Antibody mutations at the surface of HPr

The starting design is an antibody Fv modelled against the phosphocarrier protein HPr from a Clostridia bacterium. Its VH lies across the target's strands, while its VL meets the N-terminus and the start of an acidic helix. Structures and outcomes here are all computed, so the labels reflect predictions rather than measured affinities.

Target: MIIRQLKIVNEAGLHARPAAMFVNLASKFKSSILVEKGDDVYNAKSLISILSSKIVKGDIINLIIEGEDEELAEKALTSLIENML

Starting design: VH: QVQLVQSGGEVKKPGASVKVSCKASGYTFTKYSISWVRQAPGQGLEWMGWIQPLLGKTNYEQKFQGRVTMTTDTSTGTAYMELRSLTSDDTAVYYCARRIVVKLISGHWEQKYVWGQGTTVTVSS VL: DIQLTQSPDSLAVSLGERATINCKSSQSLLRSSDQKNVLAWYQQKPGQPPKLLIYWGSNRASGVPDRFSGSGSGTDFTLTISSLQAEDVAVYYCQQLYSYPLTFGGGTKVDIK

Predicted complex (target, then binder):
């Protein structure tokens, strides 16, 4: 299990196209992938779940990744979030 | 504080099924997976599998594939492990266990491993 | 599957003396993303669940006495009890959490000599 704390830096947060890009990438991995914001957790592989999180620029989130490909998933999702426009 | 409280011991006949419960408290139930581990009398620890409560995703050790079903009830914060087609080789103490991660004031991450008290399942004719 | 081999199977040590338990993994447990060795050590007393002593190969869990220490990296790991106490009589297990299925070592029984 890997936990990675990230700050959302893109103007749109995890809404619209950025949310779809995130969910599509997360869905390629076999690991369970959750997004934590405050006390709430969201399914990183569900667009509806991610949109309901209302994650915006400046938010601090935790990626919680557990499974056989957790290391690959962490690297890919971290890179996407850090390079997201 | 994090606690895992298991259901009481059971005596079963060969061919029956057993369903062990594990009630979790003191944390967000859906955040972490729950593992099941068993220990036959005088033997070592054997990992059976885990379930992620939010996703319902399971990962079973191959030995138990087809005989075990792990489920959760998120409304009560309870995990279940059902083992079917019991034999005398299934006589063991069954544990639920949870790996949780806590961020310390120092900013470093710490892992905690919380175990239930165990549930003795005896399979005898 | 990752196999863990513990040695010795049993160990008798005089009170106040050093106890050393080894765990050898069939493959490296060093996770490249964060340089953590994904190995835990547990203590188990009769009739009780296992208790976490060490996580990530060398990190002592909260509330564990500082006479317990973990060392090693990659495939070779050691649990050391620097001064054995009467309450340390137990069976000790290593566990890898690097890859599925998660696996345990066979255990090391520690007794007073």
């Amino acid at each position: 299990m890997i936990i990675r704390q990230l700050k959302i830096v893109n103007e749109a947060g995890l809404h619209a196209r950025p949310a779809a890009m995130f969910v599509n990438l997360a869905s390629k991995f076999k690991s369970s992938i959750l997004v934590e914001k405050g006390d709430d957790v969201y399914n990183a592989k569900s667009l509806i779940s991610i949109l309901s999180s209302k994650i915006v620029k400046g938010d601090i989130i935790n990626l919680i990744i557990e499974g056989e490909d957790e290391e690959l998933a962490e690297k890919a999702l971290t890179s996407l979030i850090e390079n997201m426009l | 504080q994090v606690q895992l409280v298991q259901s009481g011991g059971e005596v079963k006949k060969p061919g029956a099924s057993v369903k062990v419960s594990c009630k979790a408290s003191g944390y967000t139930f859906t955040k972490y997976s729950i593992s099941w581990v068993r220990q036959a009398p005088g033997q070592g620890l054997e990992w059976m599998g885990w379930i992620q409560p939010l996703l319902g995703k399971t990962n079973y050790e191959q030995k138990f594939q087809g005989r075990v079903t792990m489920t959760t009830d998120t409304s009560t914060g309870t995990a279940y492990m059902e083992l079917r087609s019991l034999t005398s080789d299934d006589t063991a103490v069954y544990y639920c266990a949870r790996r949780i991660v806590v961020k310390l004031i120092s900013g470093h991450w710490e892992q905690k491993y919380v175990w239930g008290q165990g549930t003795t399942v005896t399979v005898s004719s | 599957d990752i196999q863990l081999t513990q040695s010795p199977d049993s160990l008798a040590v005089s009170l106040g003396e050093r106890a050393t338990i080894n765990c050898k993994s069939s493959q490296s447990l060093l996770r490249s993303s964060d340089q953590k060795n994904v190995l835990a050590w547990y203590q188990q007393k009769p009739g009780q669940p296992p208790k976490l002593l060490i996580y990530w190969g060398s990190n002592r869990a909260s509330g564990v006495p500082d006479r317990f220490s973990g060392s090693g990296s990659g495939t070779d790991f050691t649990l050391t009890i620097s001064s054995l106490q009467a309450e340390d009589v137990a069976v000790y297990y290593c566990q890898q959490l690097y890859s599925y299925p998660l696996t345990f070592g066979g255990g090391t029984k520690v007794d007073i000599k």

Numbering is sequential along each chain, and binder residues are marked VH or VL. At the outset, VH K31 and VH R99 form salt bridges with target E36 and E66, VH L55 rests on target S32, L34 and N43, and CDR-H3 covers target M1 and I3. CDR-L1 engages target E70 and E71. Each step makes one mutation in the running best.

Step 1, VL Y100N, gives a large predicted loss. The tyrosine in CDR-L3 lies against target G67 and E68, and with asparagine the complex cannot be placed reliably. A broad ring probably covers this exposed turn better than a short amide. The starting design remains the running best.

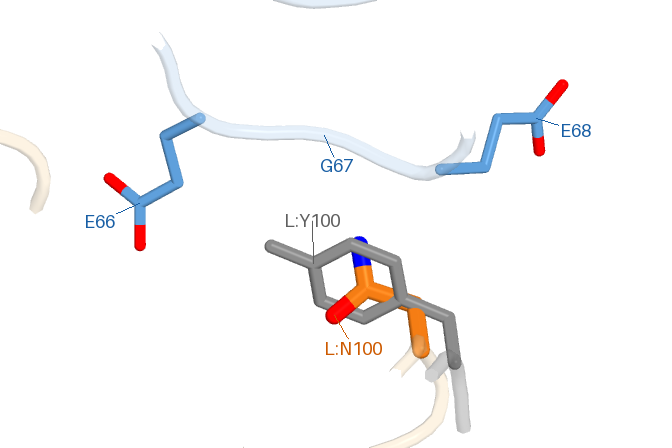
VL Y100N overlaid on the earlier pose near target E66, G67 and E68, with the old side chain gray, the new one orange and target residues blue. The close-ups each come from a single predicted structure, whose polar contacts are dashed; the description keeps to bonds found in a majority of the models.

In step 2, VL S33D sharply reduces predicted binding. This CDR-L1 serine touches target E71 and hydrogen bonds to it through its backbone. The variant has no dependable pose, plausibly because aspartate brings a negative charge next to that glutamate.

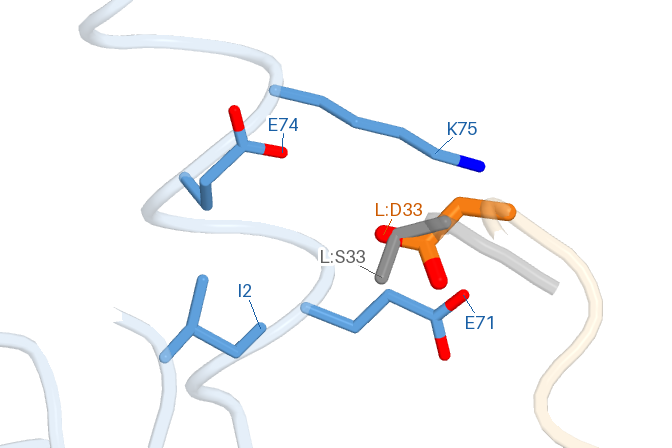
VL S33D overlaid on the earlier pose near target I2, E71, E74 and K75.

Step 3, VH K57N, is predicted to be beneficial. The CDR-H2 lysine donates a hydrogen bond to the backbone of target K30, whereas asparagine only grazes target S32. The contacts alone do not explain the gain, though removing a positive charge near a target lysine may help. This variant becomes the running best.

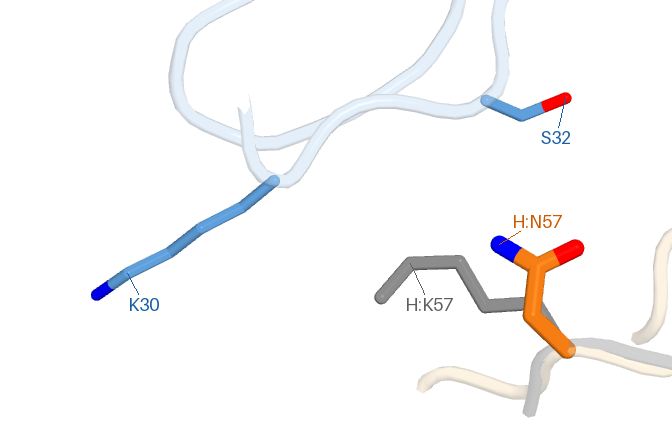
VH K57N with target K30 and S32.

With VH E110V in step 4, predicted binding is reduced. Neither side chain at this CDR-H3 position makes lasting contact with the target, but other contacts rearrange. VH R99 leaves target M1, and VH V101 leaves M1 and I3, while VH Y32 picks up target I3 and I64 and VH I100 picks up I3. The effect seems indirect, perhaps through loop shape, and glutamate stays.

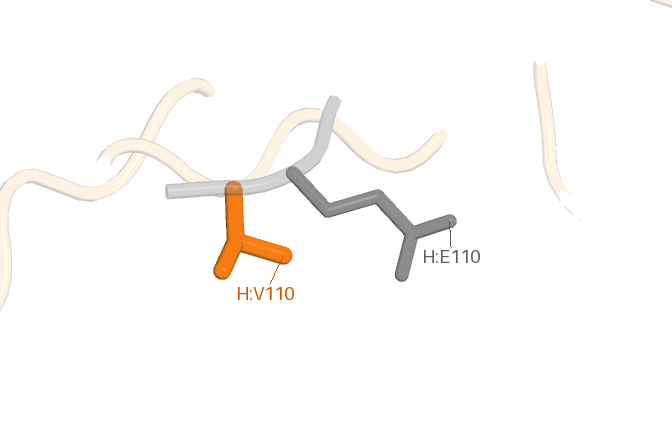
VH E110V with the old binder overlaid on the new pose and no target residue close enough to draw.

Step 5 tries VL R31Y, which is predicted to be strongly deleterious. The CDR-L1 arginine forms a salt bridge with target E70, hydrogen bonds to the M1 backbone and lies against I2 and E71. Tyrosine yields no trustworthy pose. Its ring offers bulk, but probably cannot replace the charge pairing at this acidic patch.

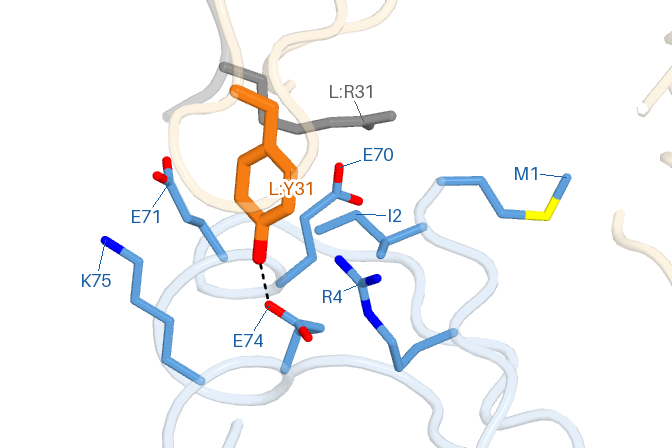
VL R31Y overlaid on the earlier design's site or shown in its own model is drawn near target M1, I2, E70 and E71.

A large predicted loss follows VH K31R in step 6. The CDR-H1 lysine pairs with target E36 and lies against E36, V41 and I64, while the arginine variant's placement is uncertain. Since the charge is preserved, the fit may depend on lysine's slender chain and compact tip.

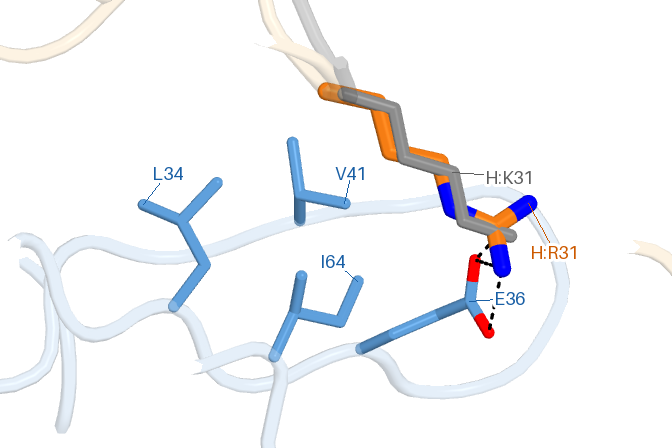
VH K31R with target L34, E36, V41 and I64.

In step 7, VH L55A greatly reduces predicted binding. Leucine in CDR-H2 covers target S32, L34 and N43, and no reliable pose emerges with alanine. A lone methyl group presumably gives up that coverage without supplying another interaction in its place.

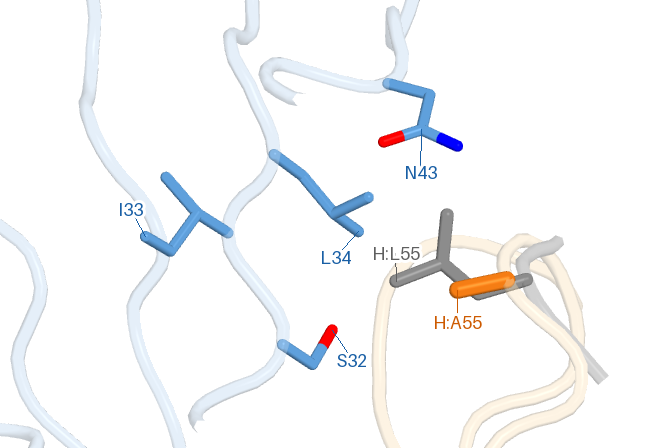
VH L55A with target S32, I33, L34 and N43.

Step 8 changes its neighbor with VH L54T, for a predicted loss. In the running best this leucine sits on target V41 and Y42, whereas threonine merely brushes N43. The shorter, more polar side chain appears unable to cover the same stretch of strand. VH K57N remains the only mutation carried forward.

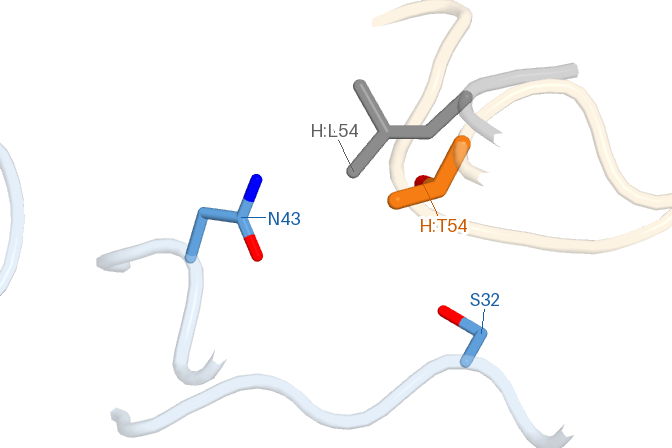
VH L54T near target S32 and N43, with the old binder overlaid on the new pose.

VL Y100Q, in step 9, is predicted to be strongly deleterious. As with asparagine, replacing the ring that rests on target G67 and E68 leaves the pose unresolved. Both amides fare badly despite their different lengths, which suggests that the flat aromatic surface is what counts.

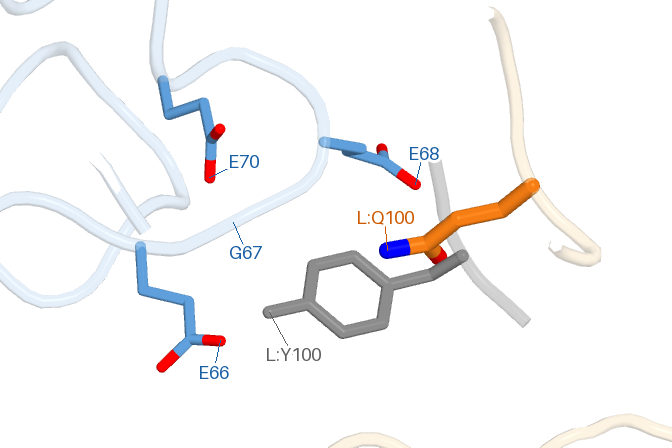
VL Y100Q with target E66, G67, E68 and E70.

Step 10, VH Q52G, brings a large predicted loss. The glutamine makes only glancing contact with target S32 and L34, yet the glycine variant cannot be positioned with confidence. Such light contact does not account for the result, and glycine may instead leave a gap or loosen CDR-H2.

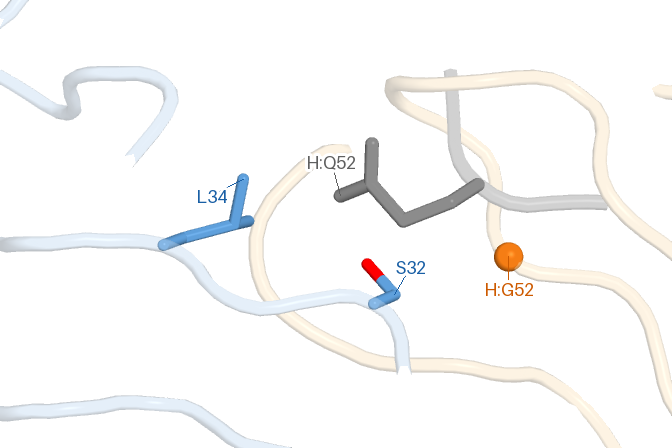
VH Q52G with target S32 and L34.

Predicted binding is reduced by VH S33I in step 11. The CDR-H1 serine hydrogen bonds to target E66, which isoleucine can only lean against. VH K31 also loses its packing on target E36, and VH L54 its contact with V41. A small hydroxyl seems to suit the carboxylate better than a branched hydrocarbon, so serine is kept.

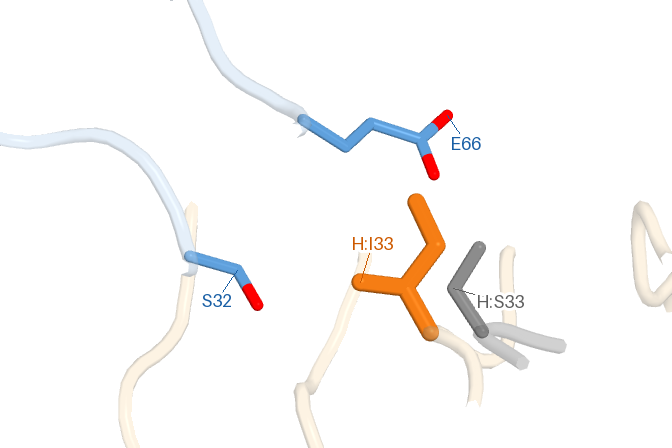
VH S33I with target S32 and E66.

Step 12, VH L55D, brings a large predicted gain. Aspartate trades leucine's packing on target S32, L34 and N43 for a hydrogen bond to S32. Around it, VH Q52 settles onto target L34, VH L54 reaches N43, and VH N57 hydrogen bonds to the K30 backbone. Taken with the alanine result, this suggests that shrinking the side chain is not enough, and that a well-placed acceptor helps seat the whole loop. The running best now carries VH K57N and VH L55D.

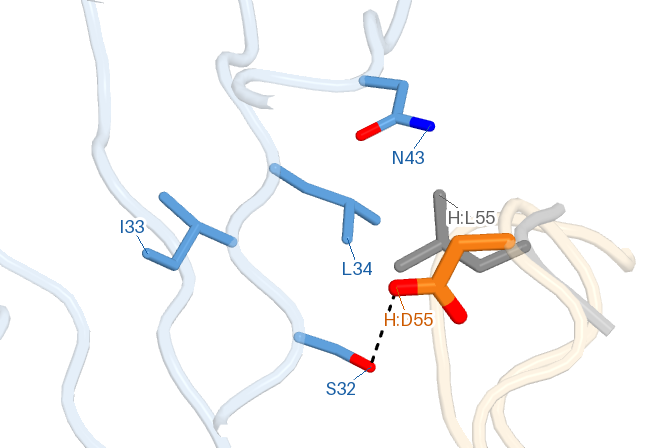
VH L55D with target S32, I33, L34 and N43.

In step 13, VH Y113V improves predicted binding. Neither tyrosine nor valine at this position near the end of CDR-H3 stays in touch with the target, so the contacts offer no explanation. An effect on the loop's base is possible. The mutation joins the running best.

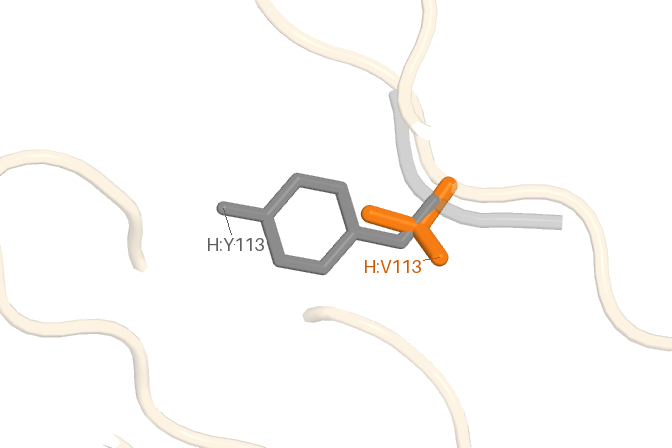
VH Y113V, with no target residue close enough to draw.

Step 14, VH L54E, sharply reduces predicted binding. Leucine by now spans target L34, V41, Y42 and N43, while glutamate touches and hydrogen bonds to N43 alone. The pose shifts: VH K31 loses its salt bridge to target E36 and its contact with I64, moving to L34 and the V41 backbone. VH Y32 gains contact with target L34 as VH Q52 loses it. A charge that helps at the adjacent position seems ill suited to this largely nonpolar patch.

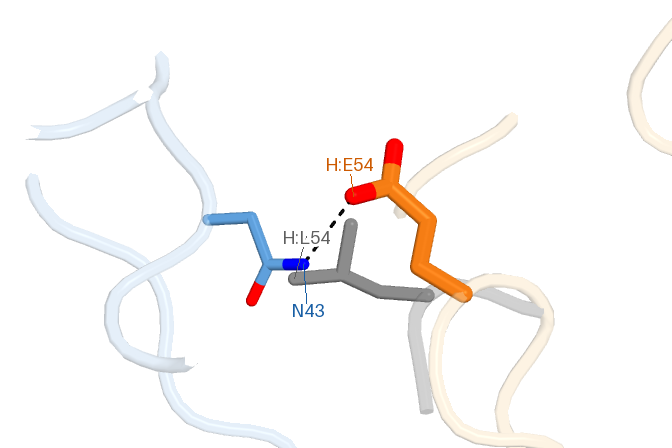
VH L54E near target N43, with the old binder overlaid on the new pose.

VH K31I produces a large predicted loss in step 15. Isoleucine keeps contact with target V41 but gives up I64 and the E36 salt bridge. The binder shifts, separating VH L54 from target Y42 and VH V101 from I3, and breaking the hydrogen bond from VH K103 to target Q5. With arginine also disfavored, this site appears to need both lysine's charge and its shape.

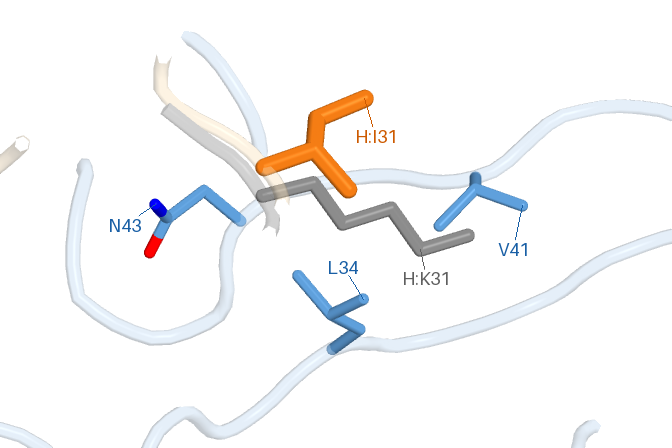
VH K31I near target L34, V41 and N43, with the old binder overlaid on the new pose.

Step 16, VH W50R, is predicted to be deleterious. The CDR-H2 tryptophan rests against target E66, and arginine keeps that contact while adding a salt bridge. The contacts therefore do not explain the loss. The rigid ring may support the surrounding loops in a way that an extra charge pair cannot repay.

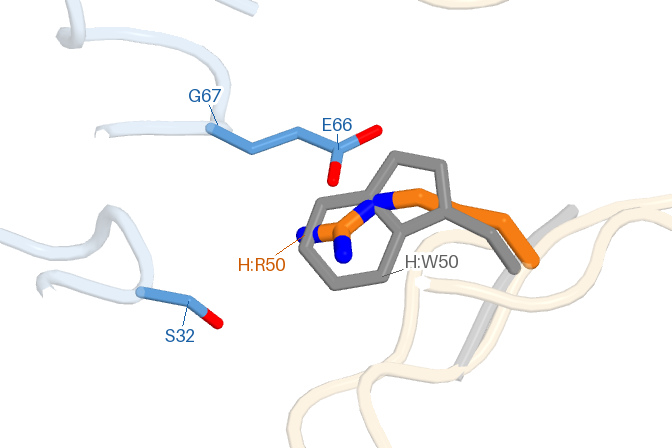
VH W50R with target S32, E66 and G67.

In step 17, VH L54A gives a predicted loss. Alanine retains target L34 but no longer reaches V41, Y42 or N43, and VH Q52 loses its own contact with L34. Threonine, glutamate and alanine all cover less of this patch than leucine, pointing to a need for nonpolar bulk.

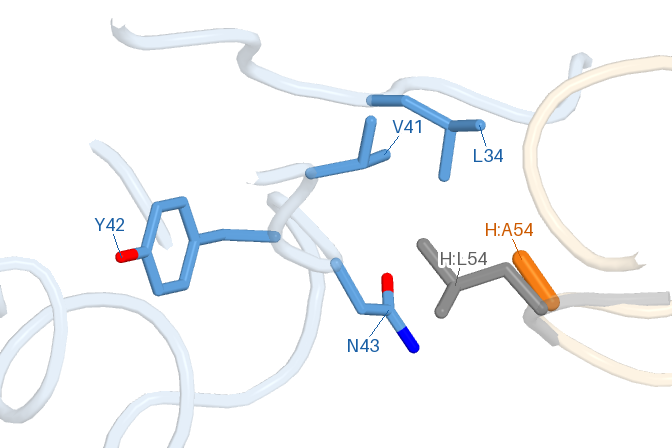
VH L54A with target L34, V41, Y42 and N43.

With VH R99L in step 18, predicted binding is reduced. In the running best, this CDR-H3 arginine lies against target M1, while leucine makes no persistent contact. VH Y32 and VH I100 take up M1 as VH V101 leaves it, and VH V102 meets target I3. Meanwhile VH K31 loses target V41 and VH W50 loses E66. Arginine's reach, and perhaps its charge, may hold these contacts in register, and it is retained.

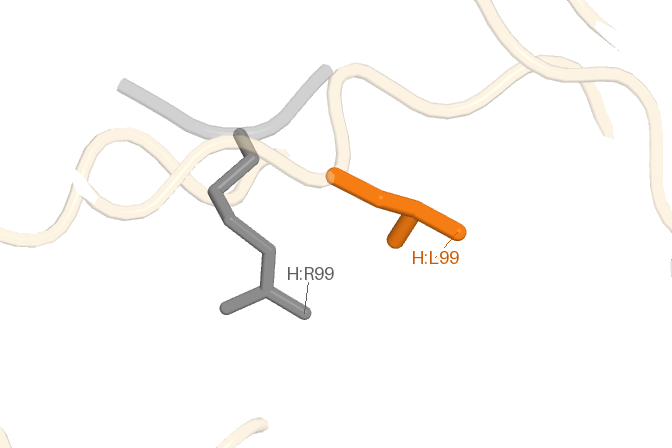
VH R99L with the old binder overlaid on the new pose and no target residue close enough to draw.

The best design overall comes from step 13 and carries VH K57N, VH L55D and VH Y113V. Its predicted binding is greatly improved over the start, and its interface is modelled with confidence. Both VH D55 and VH N57 hydrogen bond to target S32.

Final design: VH: QVQLVQSGGEVKKPGASVKVSCKASGYTFTKYSISWVRQAPGQGLEWMGWIQPLDGNTNYEQKFQGRVTMTTDTSTGTAYMELRSLTSDDTAVYYCARRIVVKLISGHWEQKVVWGQGTTVTVSS VL: DIQLTQSPDSLAVSLGERATINCKSSQSLLRSSDQKNVLAWYQQKPGQPPKLLIYWGSNRASGVPDRFSGSGSGTDFTLTISSLQAEDVAVYYCQQLYSYPLTFGGGTKVDIK

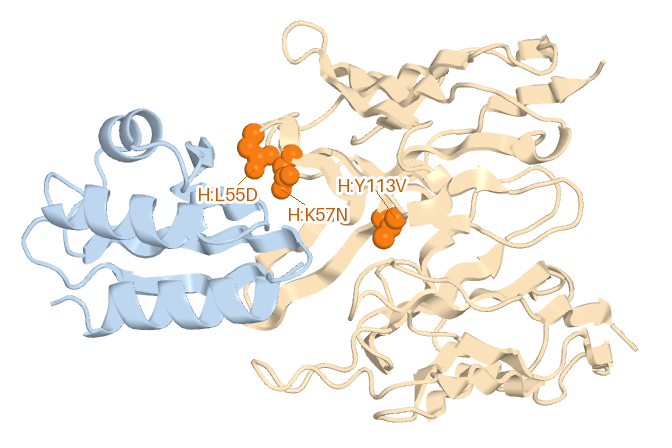
The whole final complex, with the target pale blue, the binder pale orange and side chains that differ from the start as orange spheres.

On this target, the predictions favor a CDR-H2 with nonpolar bulk beside short polar groups: VH L54 over target L34 and V41 to N43, VH D55 and VH N57 at target S32 and the K30 backbone, and VH Q52 alongside. The target's acidic residues each prefer a particular partner, with lysine at VH 31 for E36, serine at VH 33 and tryptophan at VH 50 for E66, and arginine at VL 31 for E70. A small neutral residue suits VL 33 beside target E71, and an aromatic ring suits VL 100 over G67 and E68. Over the target's N-terminal residues, the predictions favor keeping VH R99, along with VH E110 and VH V113 away from the contact surface. They argue against acid at VL 33 or VH 54, trimming CDR-H2 side chains to alanine or glycine, and assuming that a conserved charge or an added salt bridge will be enough.